A phenylalanine on a helix, surrounded by nanobody side chains, is the landmark of this site. The target is a MATH domain-containing protein from Panicoideae, possibly just one domain of it. All structures and outcomes here are computed predictions, untested by experiment.

Target sequence: MPSVSAPTLLPFGRLAPGALSGSATRARQATGTHLHRIDGYSLVDGTVAAGTAIRSSRFHVGGHQWELLYYPNGVNHIHRGFVSVDLALAAGAGAGATASYRVSILDYAGNPVHSRIVGPLAFDRHGSRWNGVEELVATEELIKTAPFLIKDDRLNVRCDVAVLVMETKPRNRWFMQLDRAINGFR

Starting nanobody: QVQLVESGGGLVQAGGSLRLSCAASGYTSSIDAMGWYRQAPGKERELVAGITIGDGDTYYADSVKGRFTISRDNAKNTVYLQMNSLKPEDTAVYYCAATTKGPGAQIYWGQGTQVTVSS

A model of the two together, with the target as the first chain:
Amino acid sequence: MPSVSAPTLLPFGRLAPGALSGSATRARQATGTHLHRIDGYSLVDGTVAAGTAIRSSRFHVGGHQWELLYYPNGVNHIHRGFVSVDLALAAGAGAGATASYRVSILDYAGNPVHSRIVGPLAFDRHGSRWNGVEELVATEELIKTAPFLIKDDRLNVRCDVAVLVMETKPRNRWFMQLDRAINGFR
Amino acid sequence: QVQLVESGGGLVQAGGSLRLSCAASGYTSSIDAMGWYRQAPGKERELVAGITIGDGDTYYADSVKGRFTISRDNAKNTVYLQMNSLKPEDTAVYYCAATTKGPGAQIYWGQGTQVTVSS
Repeated sequence: MPSVSAPTLLPFGRLAPGALSGSATRARQATGTHLHRIDGYSLVDGTVAAGTAIRSSRFHVGGHQWELLYYPNGVNHIHRGFVSVDLALAAGAGAGATASYRVSILDYAGNPVHSRIVGPLAFDRHGSRWNGVEELVATEELIKTAPFLIKDDRLNVRCDVAVLVMETKPRNRWFMQLDRAINGFR
Repeated sequence: QVQLVESGGGLVQAGGSLRLSCAASGYTSSIDAMGWYRQAPGKERELVAGITIGDGDTYYADSVKGRFTISRDNAKNTVYLQMNSLKPEDTAVYYCAATTKGPGAQIYWGQGTQVTVSS
């Protein structure tokens, strides 16, 4: 019994010593939370043009850097009268990331009031795909909750990100046991 | 400076109704809005309904629109939450909240009242 396996490889025969290699990939989520405060909110609520974004600082989750974009009057003219938000991949390893996120407008005690969960989605550094929320909350509804949300002319936005991370490592001990099974059998 | 006392919680069958009350006392002239939050075990506290004291404008979370109604009695500094068509997912501790105007504004909380909806 050796390698049986490899029976679909008859032209190649049984495994030579040291010819077998292996690897294992583990998928997990890396998570992070970013708080973005907008001071002087009365200067922007309902008066800025559609497409105007307020950007957070960059933050790190899952080997990538991210920015949160907050649009007080919609990402474009079609979505005027709504708050829009976007999460953008700013930098990181590789060409992109797969992530889910939750964006929340908080009351001034830190409780979420207006929230949306998005994803999982593919992000790239070129922004080839819109991954945002066009209509998180109508500005009319935001105004109704303002007594709970606005203190000292400040609005608080929270973004929770979960990034898929793939870790691949060689499995030398695992493969030595398999190699013996295949060749002693196998 | 503001004290809030809730009442009206309890156990009810799915599809039933409850009415919560919250009486405010203390420096009530500073109150800008009142509302109801809820918190289920393992979940964050969420705003369910709110009402402004000046205009009487109301807000409802999407999960309760059409089922819950907030109202107030200005003479008694009391707000009510009428909860109809209750569902098991409405089970939570319900907290009355009041926000105050001006610098140093803050949210005051009641002690909470348990609402349990059995299936």

Numbering is sequential along each chain and follows no antibody scheme. The phenylalanine is target F148, met at the start by binder A33, Y37, L47 and T99. In the binder's framework, Y37 also hydrogen-bonds to target D107, and E44 forms salt bridges with target R102 and R158. CDR3 lies along target Y108 and K151. Each mutant is made from, and compared with, the best design so far, called the reference.

We flag Y59->W, in CDR2, as predicted to bind more tightly than the starting design. The tyrosine rests against target H114 and T145. Tryptophan keeps these contacts, extends to V113, E141 and K144, and hydrogen-bonds to E141. Its larger ring plausibly covers more of this patch between strand and helix. The mutant becomes the reference.

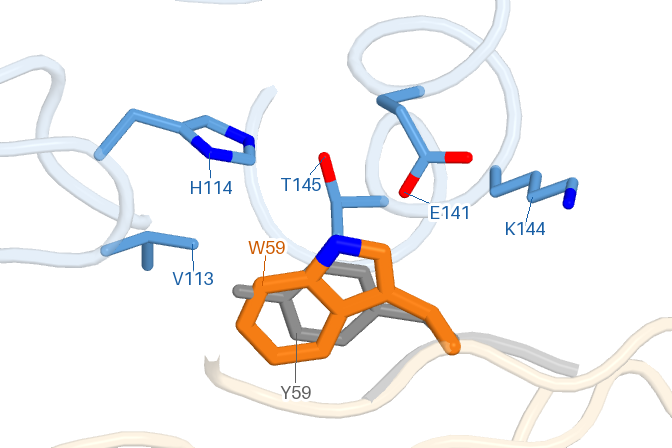
Y59->W, with the old side chain gray, the new one orange, and target V113, H114, E141, K144 and T145 blue. Throughout, dashed lines are the polar contacts of just the one model drawn; the text counts only contacts that most of the models share.

If D55->T is introduced into CDR2, binding is expected to improve. Neither residue makes steady contact with the target, and binder W59 loses its hydrogen bond to target E141, so the contacts do not explain the gain. T55 is carried forward.

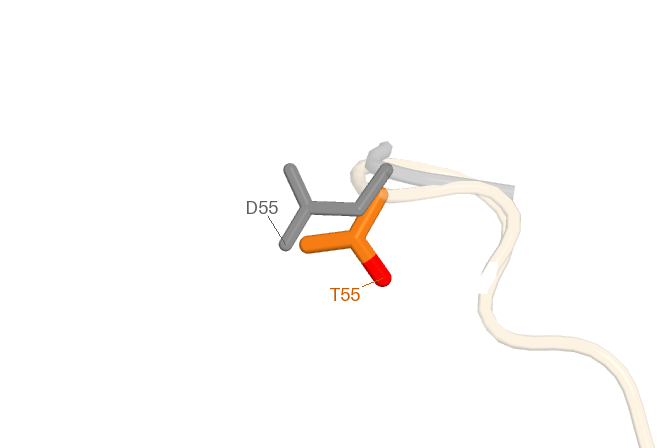
D55->T, with no target residue near enough to draw.

In the modelled complex, I107->Q in CDR3 is an affinity-reducing substitution. Isoleucine packs against target D107 and Y108, whereas glutamine only grazes them, along with A109 and F148. Binder Q106 also loses its backbone hydrogen bond to target Y108, suggesting that the nonpolar isoleucine helps hold the loop in place. I107 stays.

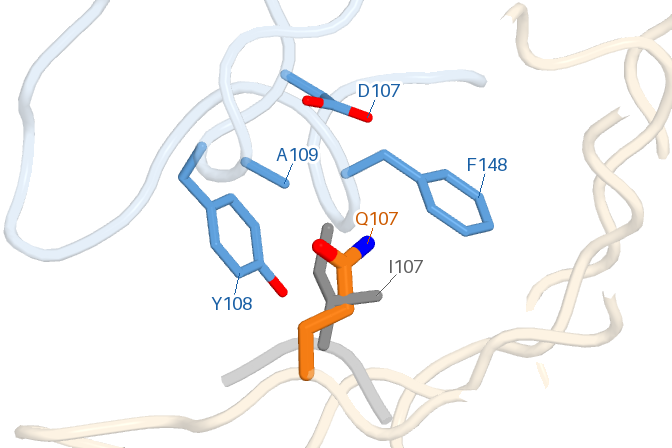
I107->Q beside target D107, Y108, A109 and F148.

Predicted affinity for the CDR3 mutant combining A105->S and Q106->P goes up. Serine hydrogen-bonds to target K151, as the alanine backbone does in the reference, and proline preserves the backbone bond to target Y108. New backbone hydrogen bonds link binder T100 and G102 to target K151, and binder G104 to target D152. Meanwhile, target P147 loses its contact with binder D32 and its hydrogen bond from binder T99, and binder R45 leaves target N111. Proline may stiffen the loop in a useful shape, but neither substitution can be credited alone. Both enter the reference.

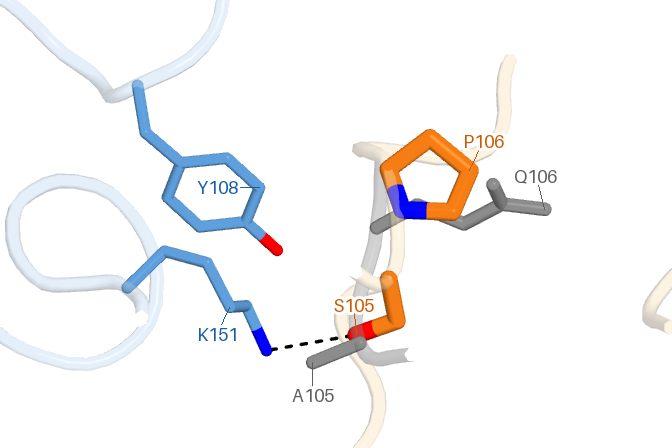
A105->S and Q106->P with target Y108 and K151.

With A33->R in CDR1, the binder is predicted to fall far below the reference. Alanine sits against target P147 and F148. Arginine keeps these contacts and reaches target K144, bonding to its backbone. Other contacts appear too, but binder L47 comes off target F148, and binder T99 and I107 come off target Y108 and A109, respectively. The long side chain probably disturbs the central packing. A33 is retained.

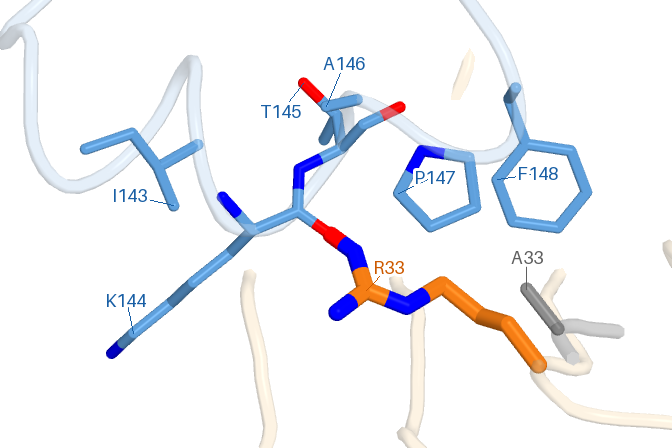
A33->R among target I143, K144, T145, A146, P147 and F148.

We flag T100->N, in CDR3, as probably indistinguishable from the reference in predicted binding. Both residues bond to target K151 through the backbone, which may be why exchanging these small polar side chains matters little. The reference keeps T100.

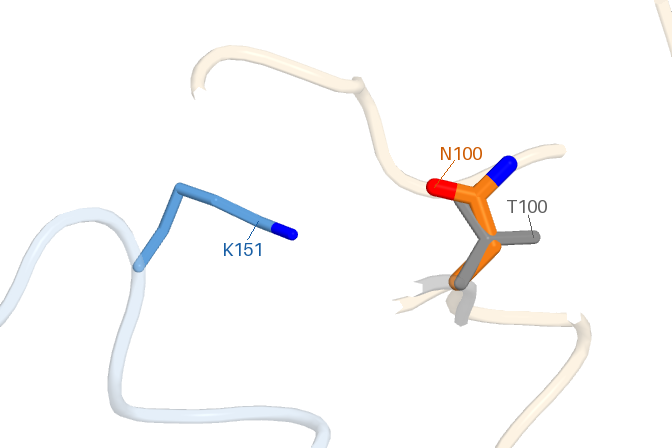
T100->N next to target K151.

If W59->D is introduced, binding is expected to weaken greatly. Tryptophan spans the patch running from target V113 across to T145, while the aspartate mutant cannot be placed reliably on the target. Loss of the ring and a negative charge near target E141 are plausible causes. W59 stays.

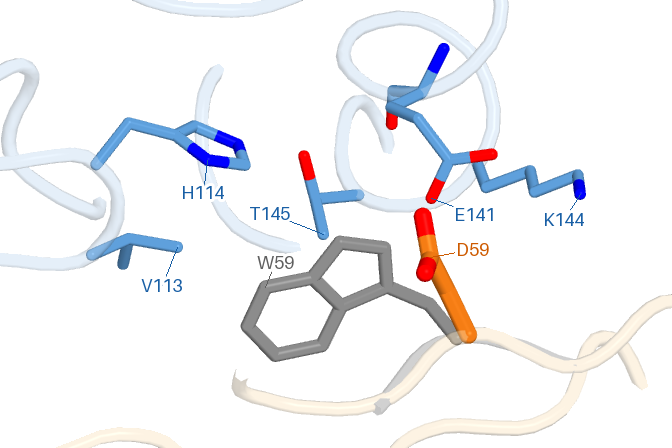
W59->D laid onto the earlier design's pose, with target V113, H114, E141, K144 and T145.

In the modelled complex, D57->E in CDR2 together with I107->S in CDR3 is a strongly affinity-reducing change. Either acid at position 57 only brushes target K144. Serine keeps the isoleucine's contact with target Y108 but gives up D107 and A109. Binder S105 loses its hydrogen bond to target K151, although binder W59 regains its bond to target E141. Reduced CDR3 packing is the likelier cause, but the pair does not isolate it. Neither substitution is kept.

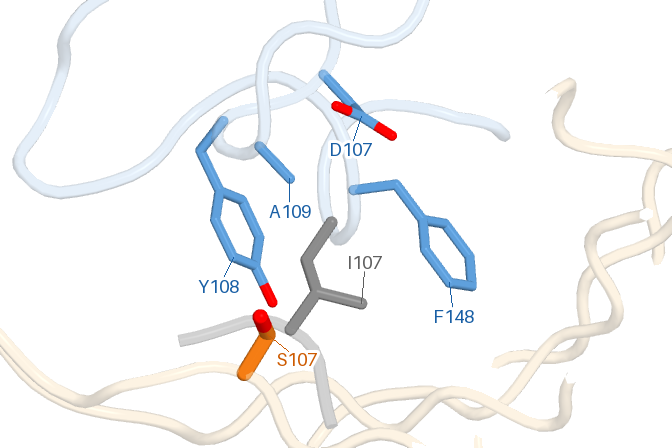
I107->S with target D107, Y108, A109 and F148.

Predicted affinity for the W59->M mutant drops sharply. Of the target patch covered by tryptophan, methionine holds only T145. Hydrophobicity alone seems insufficient here, since a flexible chain lacks the broad, flat face of a ring. The reference is unchanged.

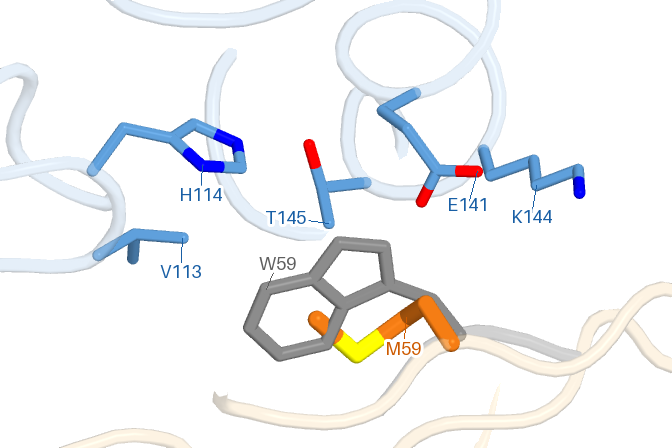
W59->M facing target V113, H114, E141, K144 and T145.

With I107->R in place, the binder is predicted to underperform the reference by a wide margin. Like isoleucine, arginine lies against target Y108 and A109, and it forms a salt bridge with target D107. However, the hydrogen bonds from binder G104 to target D152 and from binder S105 to target K151 disappear. The charge pair apparently cannot repay the disturbance to the loop, and I107 remains.

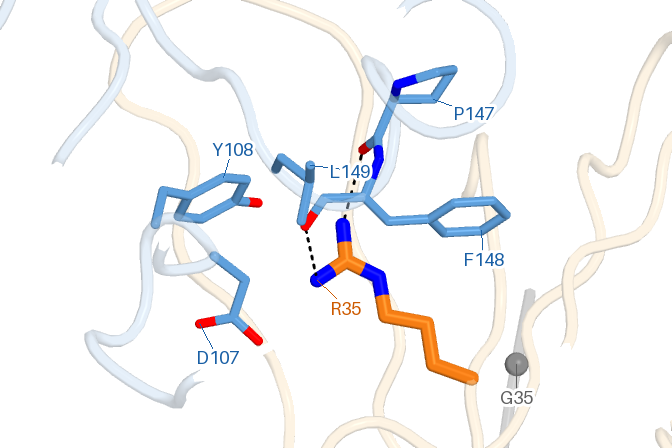
G35->R near target D107, Y108, P147, F148 and L149.

We flag that separate substitution, G35->R in CDR1, as predicted to bind far more loosely than the reference. Glycine lightly touches target F148, and the arginine mutant has no dependable binding arrangement. There is probably no room here for a long, charged side chain. G35 stays.

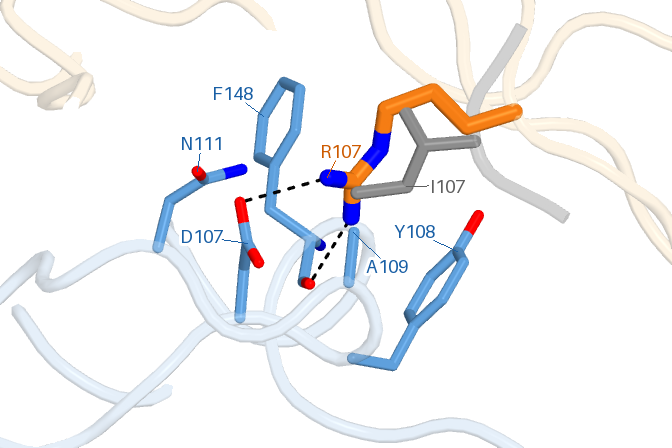
I107->R with target D107, Y108, A109, N111 and F148.

If G35->L and T100->N are introduced together, binding is expected to weaken greatly. In the reference, G35 lies near target F148 and the T100 backbone bonds to target K151, but the mutant's placement is too uncertain to read contacts from. Because T100->N alone is about neutral, the inference points to leucine, whose bulk may crowd the interface even without a charge. Neither is adopted.

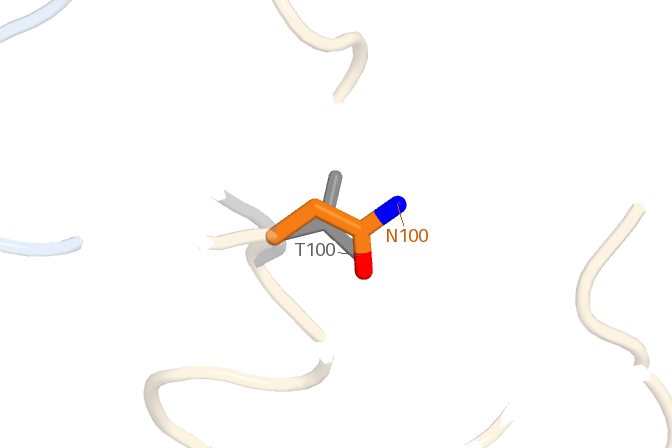
T100->N laid onto the earlier design's pose, with no target residue close enough to draw.

In the modelled complex, the reversion W59->Y is roughly affinity-neutral. The contact shrinks back to target H114 and T145, yet tryptophan's earlier advantage does not reappear now that T55, S105 and P106 are present. The contacts do not explain this difference. Either aromatic ring seems to serve in this background, and the reference keeps W59.

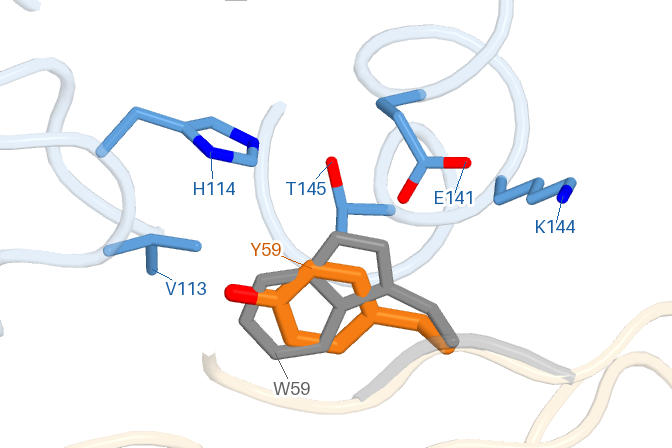
W59->Y against target V113, H114, E141, K144 and T145.

Predicted affinity for the G35->M mutant falls steeply. Where glycine allows a close approach to target F148, methionine leaves no trustworthy model of the complex. Even a flexible, nonpolar chain appears too large, consistent with arginine and leucine. G35 is retained.

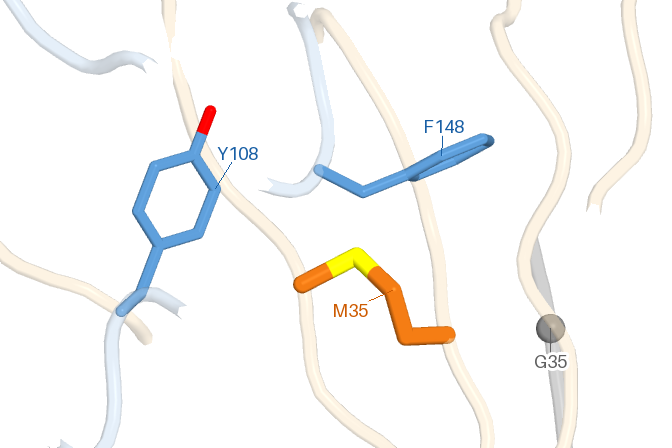
G35->M beside target Y108 and F148.

With M34->Y in CDR1, the binder roughly matches the reference in predicted binding. Both residues merely skim target F148. This side chain probably points away from the interface, which would explain why it accepts bulk when its neighbours do not. M34 stays.

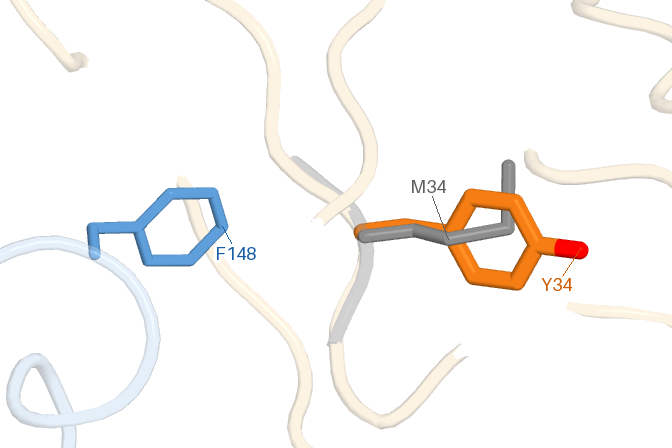
M34->Y near target F148.

The best design overall carries D55->T, Y59->W, A105->S and Q106->P. It is predicted to bind far better than the starting nanobody, and its interface is modelled with confidence.

Final sequence: QVQLVESGGGLVQAGGSLRLSCAASGYTSSIDAMGWYRQAPGKERELVAGITIGTGDTWYADSVKGRFTISRDNAKNTVYLQMNSLKPEDTAVYYCAATTKGPGSPIYWGQGTQVTVSS

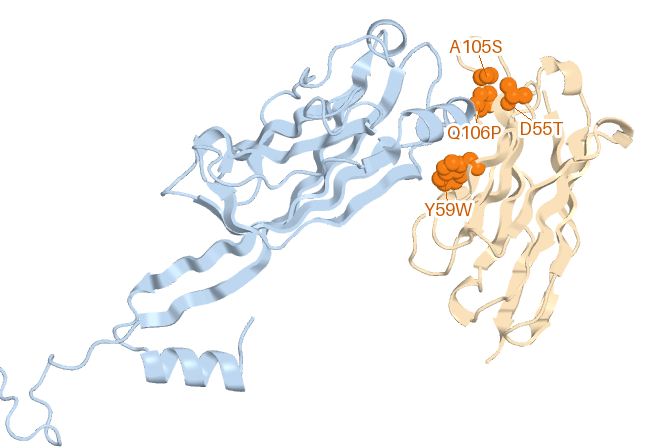
The whole final complex, with the target pale blue, the binder pale orange and the side chains that differ from the start as orange spheres.

The predictions favor a binder that leaves room for target P147 and F148, with alanine at binder position 33 and glycine at 35. Around them, binder Y37, L47 and T99 pack against target F148, Y37 bonds to target D107, and binder E44 pairs with target R102 and R158, although no mutant tests these positions. Binder position 59 calls for an aromatic ring, tryptophan or tyrosine, over target H114 and T145.

In CDR3, the predictions favor the nonpolar I107 against target Y108, and the S105 and P106 pair in a loop whose backbone bonds to target Y108, K151 and D152. T55 in CDR2 is also favored, for no evident contact reason. They disfavor arginine at 33, bulky residues at 35, aspartate or methionine at 59, and polar or charged residues at 107, even where a substitution adds a hydrogen bond or salt bridge of its own.